# Side-chain substitutions in a minibinder against a nucleotidyltransferase family protein

A lysine on one helix of the target played a double role at the starting interface, packing against a phenylalanine of the binder while pairing its charge with a glutamate. The target was a nucleotidyltransferase family protein from Gammaproteobacteria, and the binder was a 76-residue minibinder with three helices.

Target sequence: MINSDYLNRCIASLIKAYELLTQQNKDEVLHDVYRSASIKEFELILEQSGKLLKKAIQPYFSDNLALDRLFFKDIFRYGHKFGLLNEDETKRWLAYRDSRNQTAHNYGEKLAQKTISLVPEFIIDSQNLVKNIEKLNATK

Starting binder sequence: QSAAQREALLSFLKKMSKNELRRFAKRFLRRYFGPDGGEGEEDFDEDFEDDDDDDDDDEEDDEELFKFLRKLISLV

Here is the predicted structure of the unmutated complex.
């Protein structure tokens, strides 16, 4: 059984932080705070989504060492191959990883806003992924 | 509104490591409450030398974090 409780809580936290962010004037101090909160949740959800998807594809691998060597993007490509993601979702998940890597190397206003612009669709994609993983738990 | 803001703020603070909080606090205080020395004319890379552990356990860093928390609480 794949435990999605923490990931679901992170998604709920991102929704709340993003909602508060949209209520702040861009020049206000709390805008920076809620933007940072949204980016932190984005990073946590991205990490957890990769971990849970890796567990979901594990039955297709006879060698756990091979599974453990997969890069993040490979996990999502296998998720597509095994029917857990469609092609468009997969492309977006790869782009989310690229955005996180850019933010990790360079903290600028422009990069932070780029990541924030992804959040509404990222929430939907994350909820859909969790739903599909939870269906695997219910197949028996 | 104020209760929801406090809850979201606390949730955010709980998920950050101590080092993440210190770096955020320094950036926040400099940007919004810093001395007149802040030029802000160029982007700075507050990049990830996350394992720079030279000045660990510094009470001055904790005081700066406490100052940050006081200012945040006053805003909500």
């Amino acid at each position: 059984m794949i435990n999605s409780d923490y990931l679901n809580r992170c998604i709920a936290s991102l929704i709340k932080a993003y909602e508060l962010l949209t209520q702040q004037n861009k020049d206000e101090v709390l805008h920076d705070v809620y933007r940072s909160a949204s980016i932190k949740e984005f990073e946590l959800i991205l990490e957890q989504s990769g971990k849970l998807l890796k567990k979901a594809i594990q039955p297709y691998f006879s060698d756990n060492l091979a599974l453990d060597r997969l890069f993040f993007k490979d996990i999502f490509r296998y998720g597509h191959k095994f029917g857990l993601l469609n092609e468009d979702e997969t492309k977006r998940w790869l782009a989310y990883r690229d955005s996180r890597n850019q933010t990790a190397h360079n903290y600028g206003e422009k990069l932070a806003q780029k990541t924030i612009s992804l959040v509404p669709e990222f929430i939907i994609d994350s909820q859909n992924l969790v739903k599909n993983i939870e269906k695997l738990n219910a197949t028996k | 509104q104020s209760a929801a803001q406090r809850e979201a703020l606390l949730s955010f603070l709980k998920k950050m490591s101590k080092n993440e909080l210190r770096r955020f606090a320094k950036r926040f205080l400099r940007r919004y409450f810093g001395p007149d020395g802040g030029e802000g004319e160029e982007d700075f890379d507050e990049d990830f030398e996350d394992d720079d552990d030279d000045d660990d356990d510094d009470e001055e860093d904790d005081e700066e974090l406490f100052k940050f928390l006081r200012k945040l609480i006053s805003l909500v």

That lysine, Lys40, belonged to a largely helical site that mixed charged residues with the nonpolar surfaces of Leu20, Val29, Leu30, Val33, Tyr34 and Ala37. All structures and outcomes were computed from models of the interface, not measured. Each design was made from, and compared with, the working design, meaning the best one up to that point.

## Design 1: F12Q+E20M

F12Q+E20M was predicted to weaken binding. Binder Phe12 had rested against target Ser36, Ala37 and Lys40, while binder Glu20 formed a salt bridge with the same lysine. The variant could not be placed reliably, perhaps because it removed both a large nonpolar ring and a complementary charge.

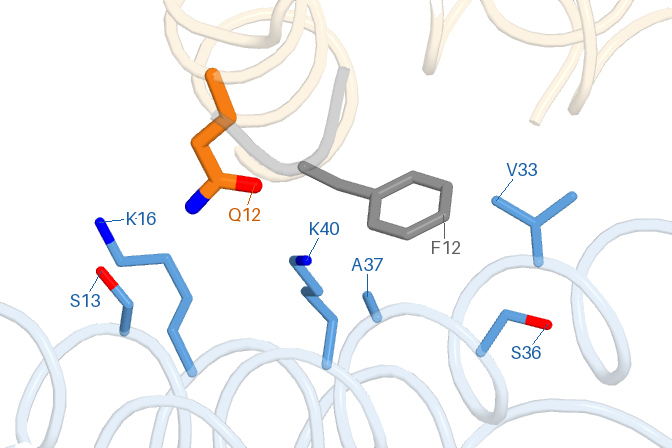
F12Q overlaid on the earlier pose near target Ser36, Ala37 and Lys40, with the old side chain gray, the new one orange and target residues blue. Dashes in these pictures mark polar contacts in a single prediction; the text counts only contacts that most of the models share.

## Design 2: S11Q+K15G

Predicted binding weakened with S11Q+K15G. Binder Ser11 had only grazed the target, but Lys15 had hydrogen-bonded to target Ser13, lain against Glu41 and Leu44, and formed a salt bridge with Glu41. No dependable pose emerged. Glycine lacks a side chain for those contacts and tends to destabilize helices, although its effect was not isolated.

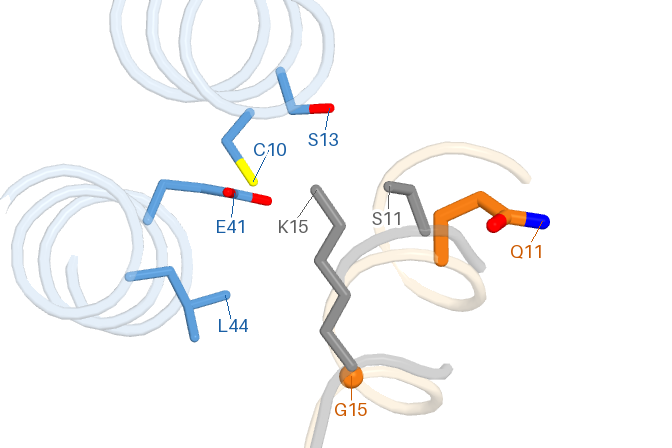
S11Q+K15G overlaid on the earlier pose beside target Cys10, Ser13, Glu41 and Leu44.

## Design 3: E20M

E20M alone was predicted to weaken binding. Neutral methionine could not replace the salt bridge from binder Glu20 to target Lys40, and the binder's position became uncertain. As a single substitution, it offered more direct evidence that this charge pair helped hold the complex together.

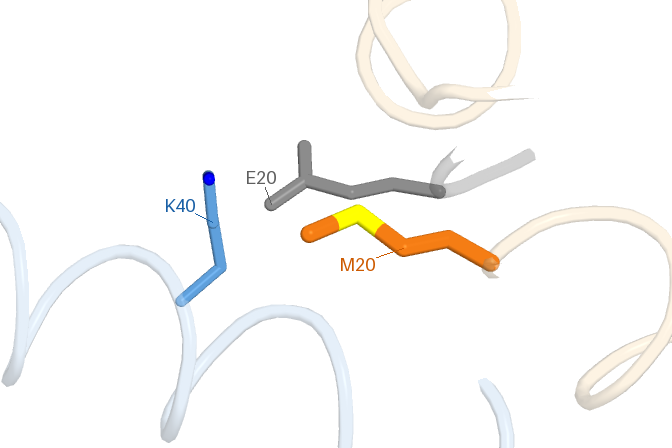
E20M overlaid on the earlier pose next to target Lys40.

## Design 4: L9F+D45S

The pair L9F+D45S weakened modelled binding. Binder Leu9 had just brushed target Val33, and Asp45, in a binder loop, had made no lasting contact. A ring at position 9 may have fitted poorly, but with no reliable pose the contacts left the result unexplained.

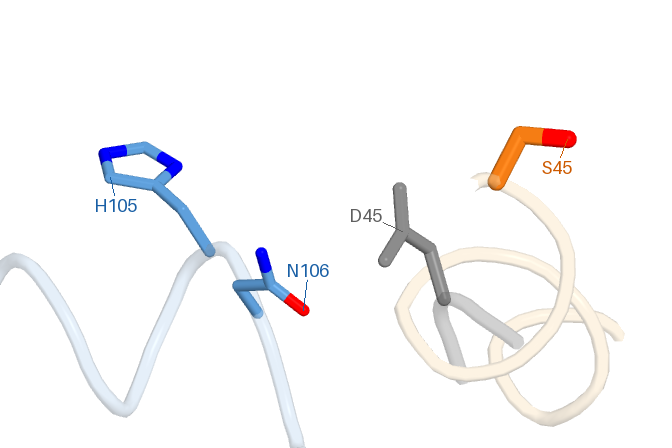
D45S overlaid on the earlier pose, with target His105 and Asn106.

## Design 5: F12R+E46M

Binding was expected to weaken with F12R+E46M. The binder's loop residue Glu46 had no stable contact to lose, whereas Phe12 had covered target Ser36, Ala37 and Lys40. Arginine there would bring a positive charge close to the lysine, a plausible penalty that the uncertain pose could not confirm.

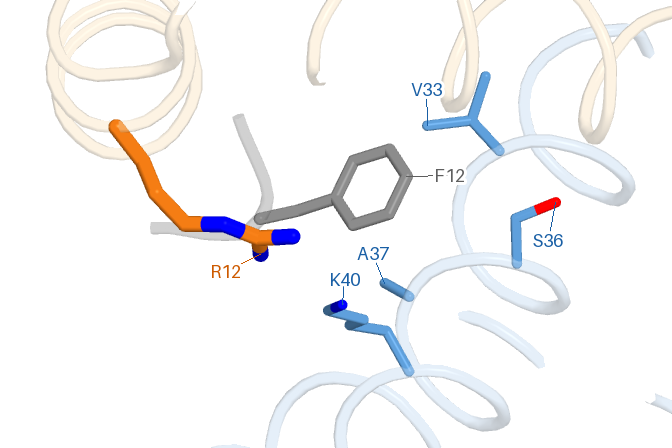
F12R overlaid on the earlier pose among target Val33, Ser36, Ala37 and Lys40.

## Design 6: F12Y+E20W

For F12Y+E20W, the prediction was weaker binding. Tyrosine preserved the ring at binder position 12 and added a hydroxyl, while tryptophan replaced the acidic partner of target Lys40. The pose was unresolved. Since losing Glu20 had been costly by itself, this result said little about tyrosine.

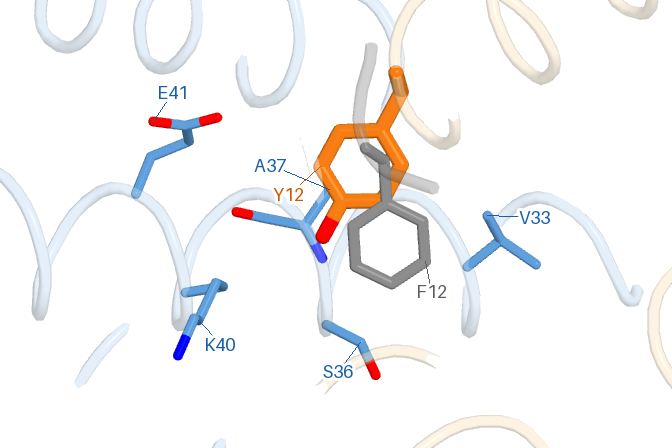
F12Y with target Val33, Ser36, Ala37, Lys40 and Glu41.

## Design 7: F28M

F28M was predicted to strengthen binding and was carried into the working design. In the binder's second helix, Phe28 had touched target Val29 and Val33, and Met28 reached Asp32 as well. Binder Arg27 also gained a hydrogen bond to target Ser36. The flexible methionine may have let this helix settle better, outweighing contacts lost from binder Gln5, Glu7 and Leu75 to target Tyr34, Lys16 and Leu30, respectively.

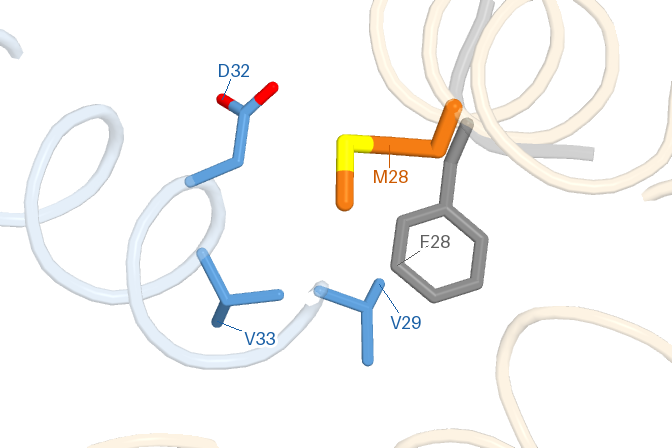
F28M beside target Val29, Asp32 and Val33.

## Design 8: F44Y+L72F

Together, F44Y+L72F weakened predicted binding. Binder loop position 44 made no persistent contact with either side chain. In the third helix, Leu72 had met target Val33, and Phe72 touched both Val29 and Val33. The added contact did not explain the decline.

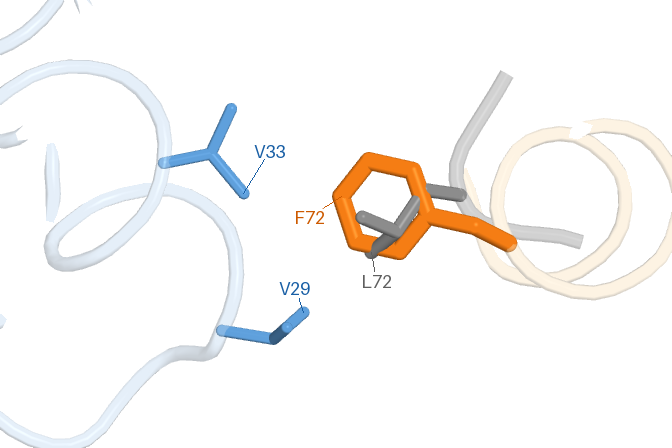
L72F with target Val29 and Val33.

## Design 9: Q5V+R31Y

Q5V+R31Y was predicted to weaken binding sharply. Binder Gln5 had leaned on target Leu20 and made a backbone hydrogen bond with Tyr34. Binder Arg31 had formed a salt bridge with target Asp32, despite lying near the like charge of Arg35. The variant had no trustworthy pose, and either the lost charge pair or valine's poor fit in helices could have contributed.

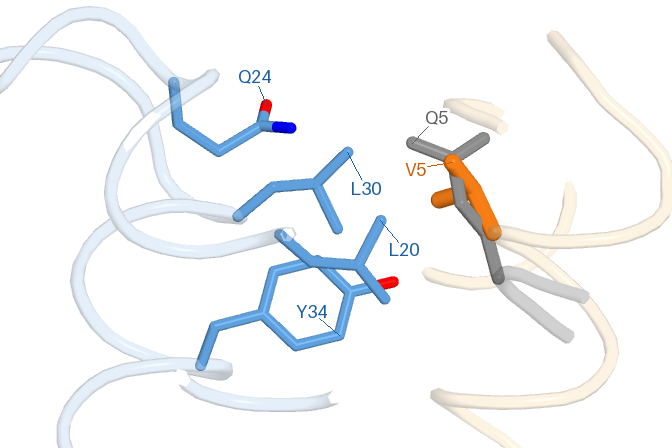
Q5V with target Leu20, Gln24, Leu30 and Tyr34.

## Design 10: L9I+D45P

L9I+D45P was predicted to strengthen binding greatly, and both substitutions joined F28M in the working design. Where binder Leu9 had skimmed target Val33, Ile9 sat against Tyr34. Binder Leu75 regained target Leu30, while binder Gln5 lost target Leu20. Isoleucine branches closer to the backbone, which may have suited the tyrosine's surface. Pro45, like the aspartate before it, made no steady contact but may have stiffened the binder's loop, so neither substitution could take sole credit.

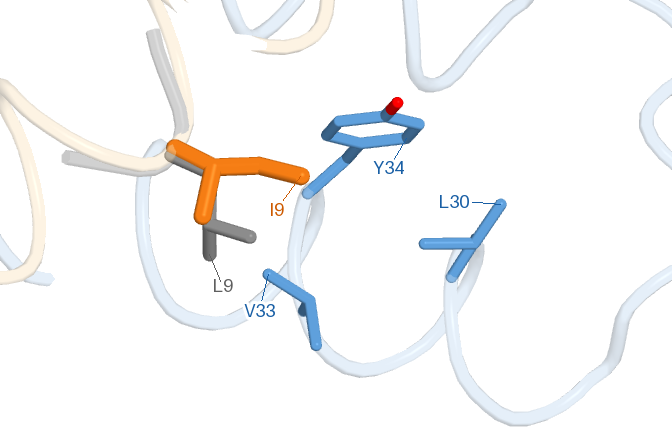
L9I near target Leu30, Val33 and Tyr34.

## Design 11: E49L

E49L left predicted binding essentially unchanged and was not retained. Binder Glu49 had not engaged the target consistently, whereas Leu49 lay against target Glu43. A nonpolar contact between a loop and a charged residue probably offered little net benefit.

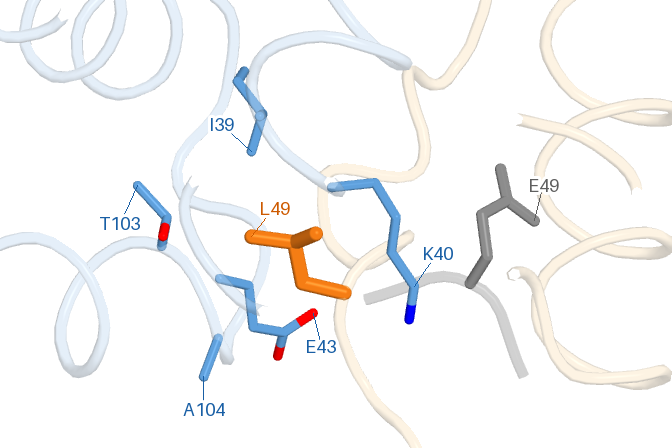
E49L, with the old binder overlaid on the new pose, near target Ile39, Lys40, Glu43, Thr103 and Ala104.

## Design 12: A8V+D50K

Modelled binding strengthened with A8V+D50K, and the working design took on both. Binder Ala8 had scarcely reached target Leu20, but Val8 nestled among Lys16, Ala17, Leu20 and Tyr34. Binder Gln5 also recovered its contact with Leu20. Valine's extra methyl groups plausibly filled space that alanine left open. Loop position 50 had no regular contact before or after, though its charge reversal could also have mattered.

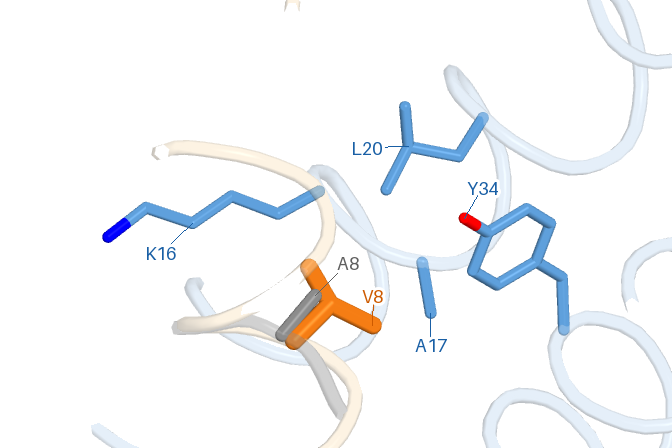
A8V among target Lys16, Ala17, Leu20 and Tyr34.

## Design 13: Q5D+F24L

Much weaker binding was predicted for Q5D+F24L. Binder Asp5 kept neither the glutamine's packing against target Leu20 nor its hydrogen bond to Tyr34. Binder Leu24 retained the phenylalanine's contacts with target Val33 and Ser36 and added Asp32.

The binder also shifted. Its Ile9 and Phe12 found new contacts, but Val8 left target Ala17 and Leu20, and binder Glu7 lost the salt bridge to target Lys16 that had re-formed in the working design. Displacement of the first helix may therefore have been the main cost.

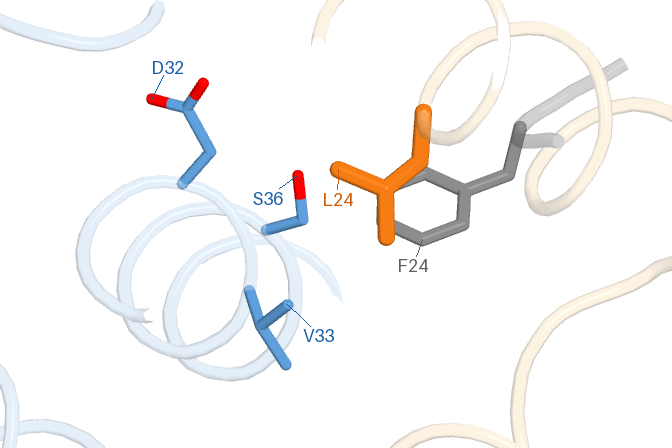
F24L beside target Asp32, Val33 and Ser36.

## Design 14: E7D+F12T

E7D+F12T markedly weakened computed binding. Binder Asp7 kept the negative charge but, being shorter, apparently could not reach target Lys16. Binder Thr12 held target Ala37 and Lys40 while giving up Val33 and Ser36. Farther away, binder Arg27 lost its salt bridge to target Asp32, and binder Leu75 and Val76 both left target Leu30, suggesting a broadly loosened interface.

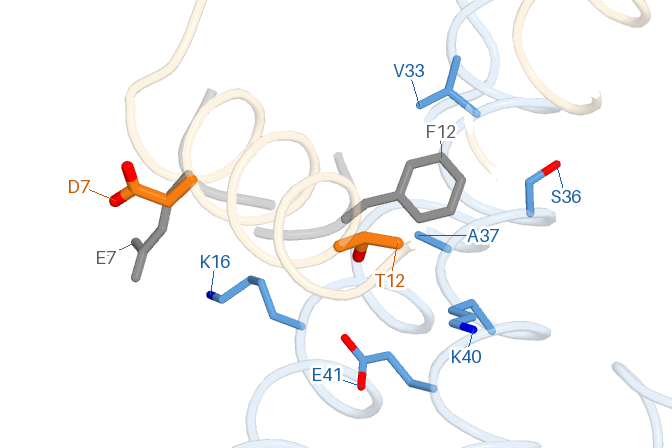
E7D+F12T with target Lys16, Val33, Ser36, Ala37 and Lys40.

## Design 15: I9Y+R27Y

With I9Y+R27Y, binding was predicted to weaken substantially. Binder Tyr9 contacted target Val33 instead of Tyr34. Binder Tyr27 exchanged the arginine's bonds to target Asp32 and Ser36 for packing against Asp32, Tyr107 and Gly108 and a hydrogen bond to Arg35. The pose moved, bringing binder Met16 onto the target but separating binder Glu7 from target Lys16 and binder Phe12 from target Val33. The rings seemingly found room at the expense of better interactions.

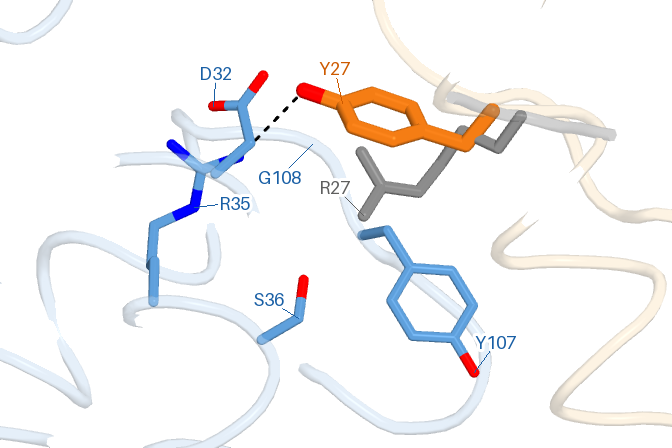
R27Y near target Asp32, Arg35, Ser36, Tyr107 and Gly108.

## Design 16: F12V+V76P

F12V+V76P was expected to weaken binding considerably. Of the phenylalanine's target partners, binder Val12 kept only Ala37, and the terminal Pro76 lost valine's contact with target Leu30. Binder Ile9 also left target Tyr34, binder Lys15 lost its hydrogen bond to target Ser13, and binder Glu20 approached the like charge of target Glu43. Reduced nonpolar coverage at both substituted positions was a likely cause.

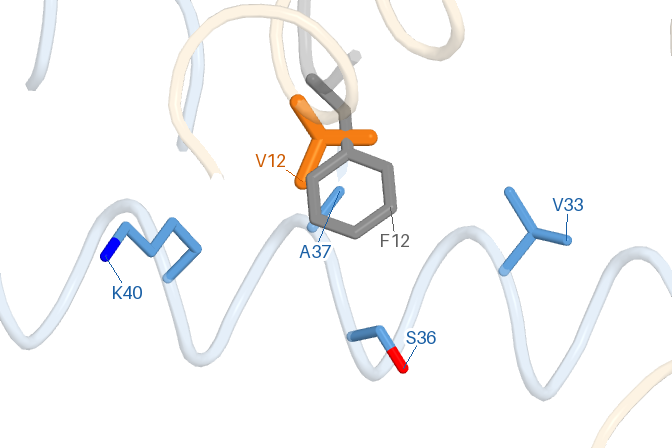
F12V with target Val33, Ser36, Ala37 and Lys40.

## Design 17: F12I+E20D

Predicted binding was far weaker with F12I+E20D. Binder Ile12 touched target Val33 and Ala37 but no longer Ser36 or Lys40, and binder Asp20 did not sustain the salt bridge to Lys40. Binder Ser11 and Met16 gained contacts, while Ile9 and Lys15 again lost their links to target Tyr34 and Ser13. Hydrophobicity and charge were conserved, which suggested that shape and reach mattered too.

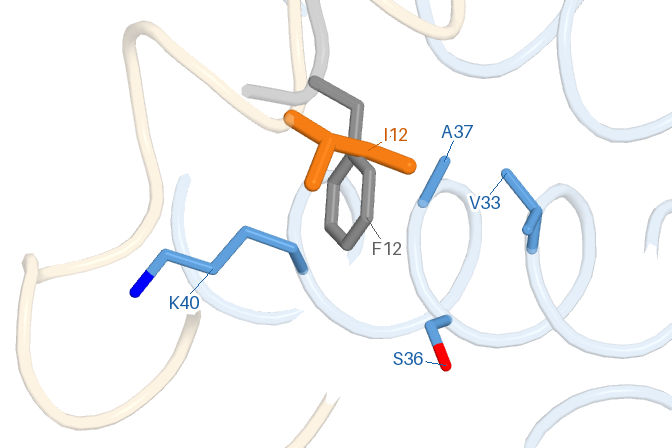
F12I with target Val33, Ser36, Ala37 and Lys40.

## The final design

Design 12 was the best overall, carrying A8V+L9I+F28M+D45P+D50K. Its interface was modelled with confidence, and it was predicted to bind far more strongly than the starting binder.

Final binder sequence: QSAAQREVILSFLKKMSKNELRRFAKRMLRRYFGPDGGEGEEDFPEDFEKDDDDDDDDEEDDEELFKFLRKLISLV

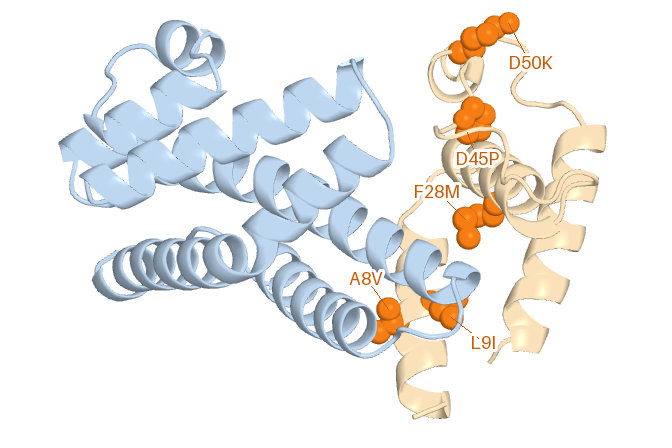
The whole final complex, with the target pale blue, the binder pale orange and side chains that differ from the start shown as orange spheres.

## What the predictions favored

On the binder's first helix, the predictions favored compact, branched nonpolar residues: Val8 among target Lys16, Ala17, Leu20 and Tyr34, and Ile9 against Tyr34. Binder Phe12 spanned target Val33, Ser36, Ala37 and Lys40. Every design replacing it fared worse, although each carried a second substitution. On the second helix, methionine was preferred to phenylalanine at position 28, finally lying against target Val29 and Asp32. Binder Phe24, Tyr32, Phe33, Leu75 and Val76 completed the cover over target Val29, Leu30 and Val33.

Around this core, the favored design placed long polar side chains opposite complementary partners. The best-supported pair was binder Glu20 with target Lys40. Binder Glu7, Lys15, Arg27 and Arg31 formed salt bridges with target Lys16, Glu41, Asp32 and Glu109, respectively, and binder Gln5 hydrogen-bonded to target Tyr34.

Mostly on the evidence of paired substitutions, the predictions argued against neutralizing these binder charges, shortening Glu7 or Glu20 to aspartate, shrinking Phe12, or placing aromatic rings at position 9. They favored added nonpolar packing where it fitted the existing pose and left the main charge pairs within reach.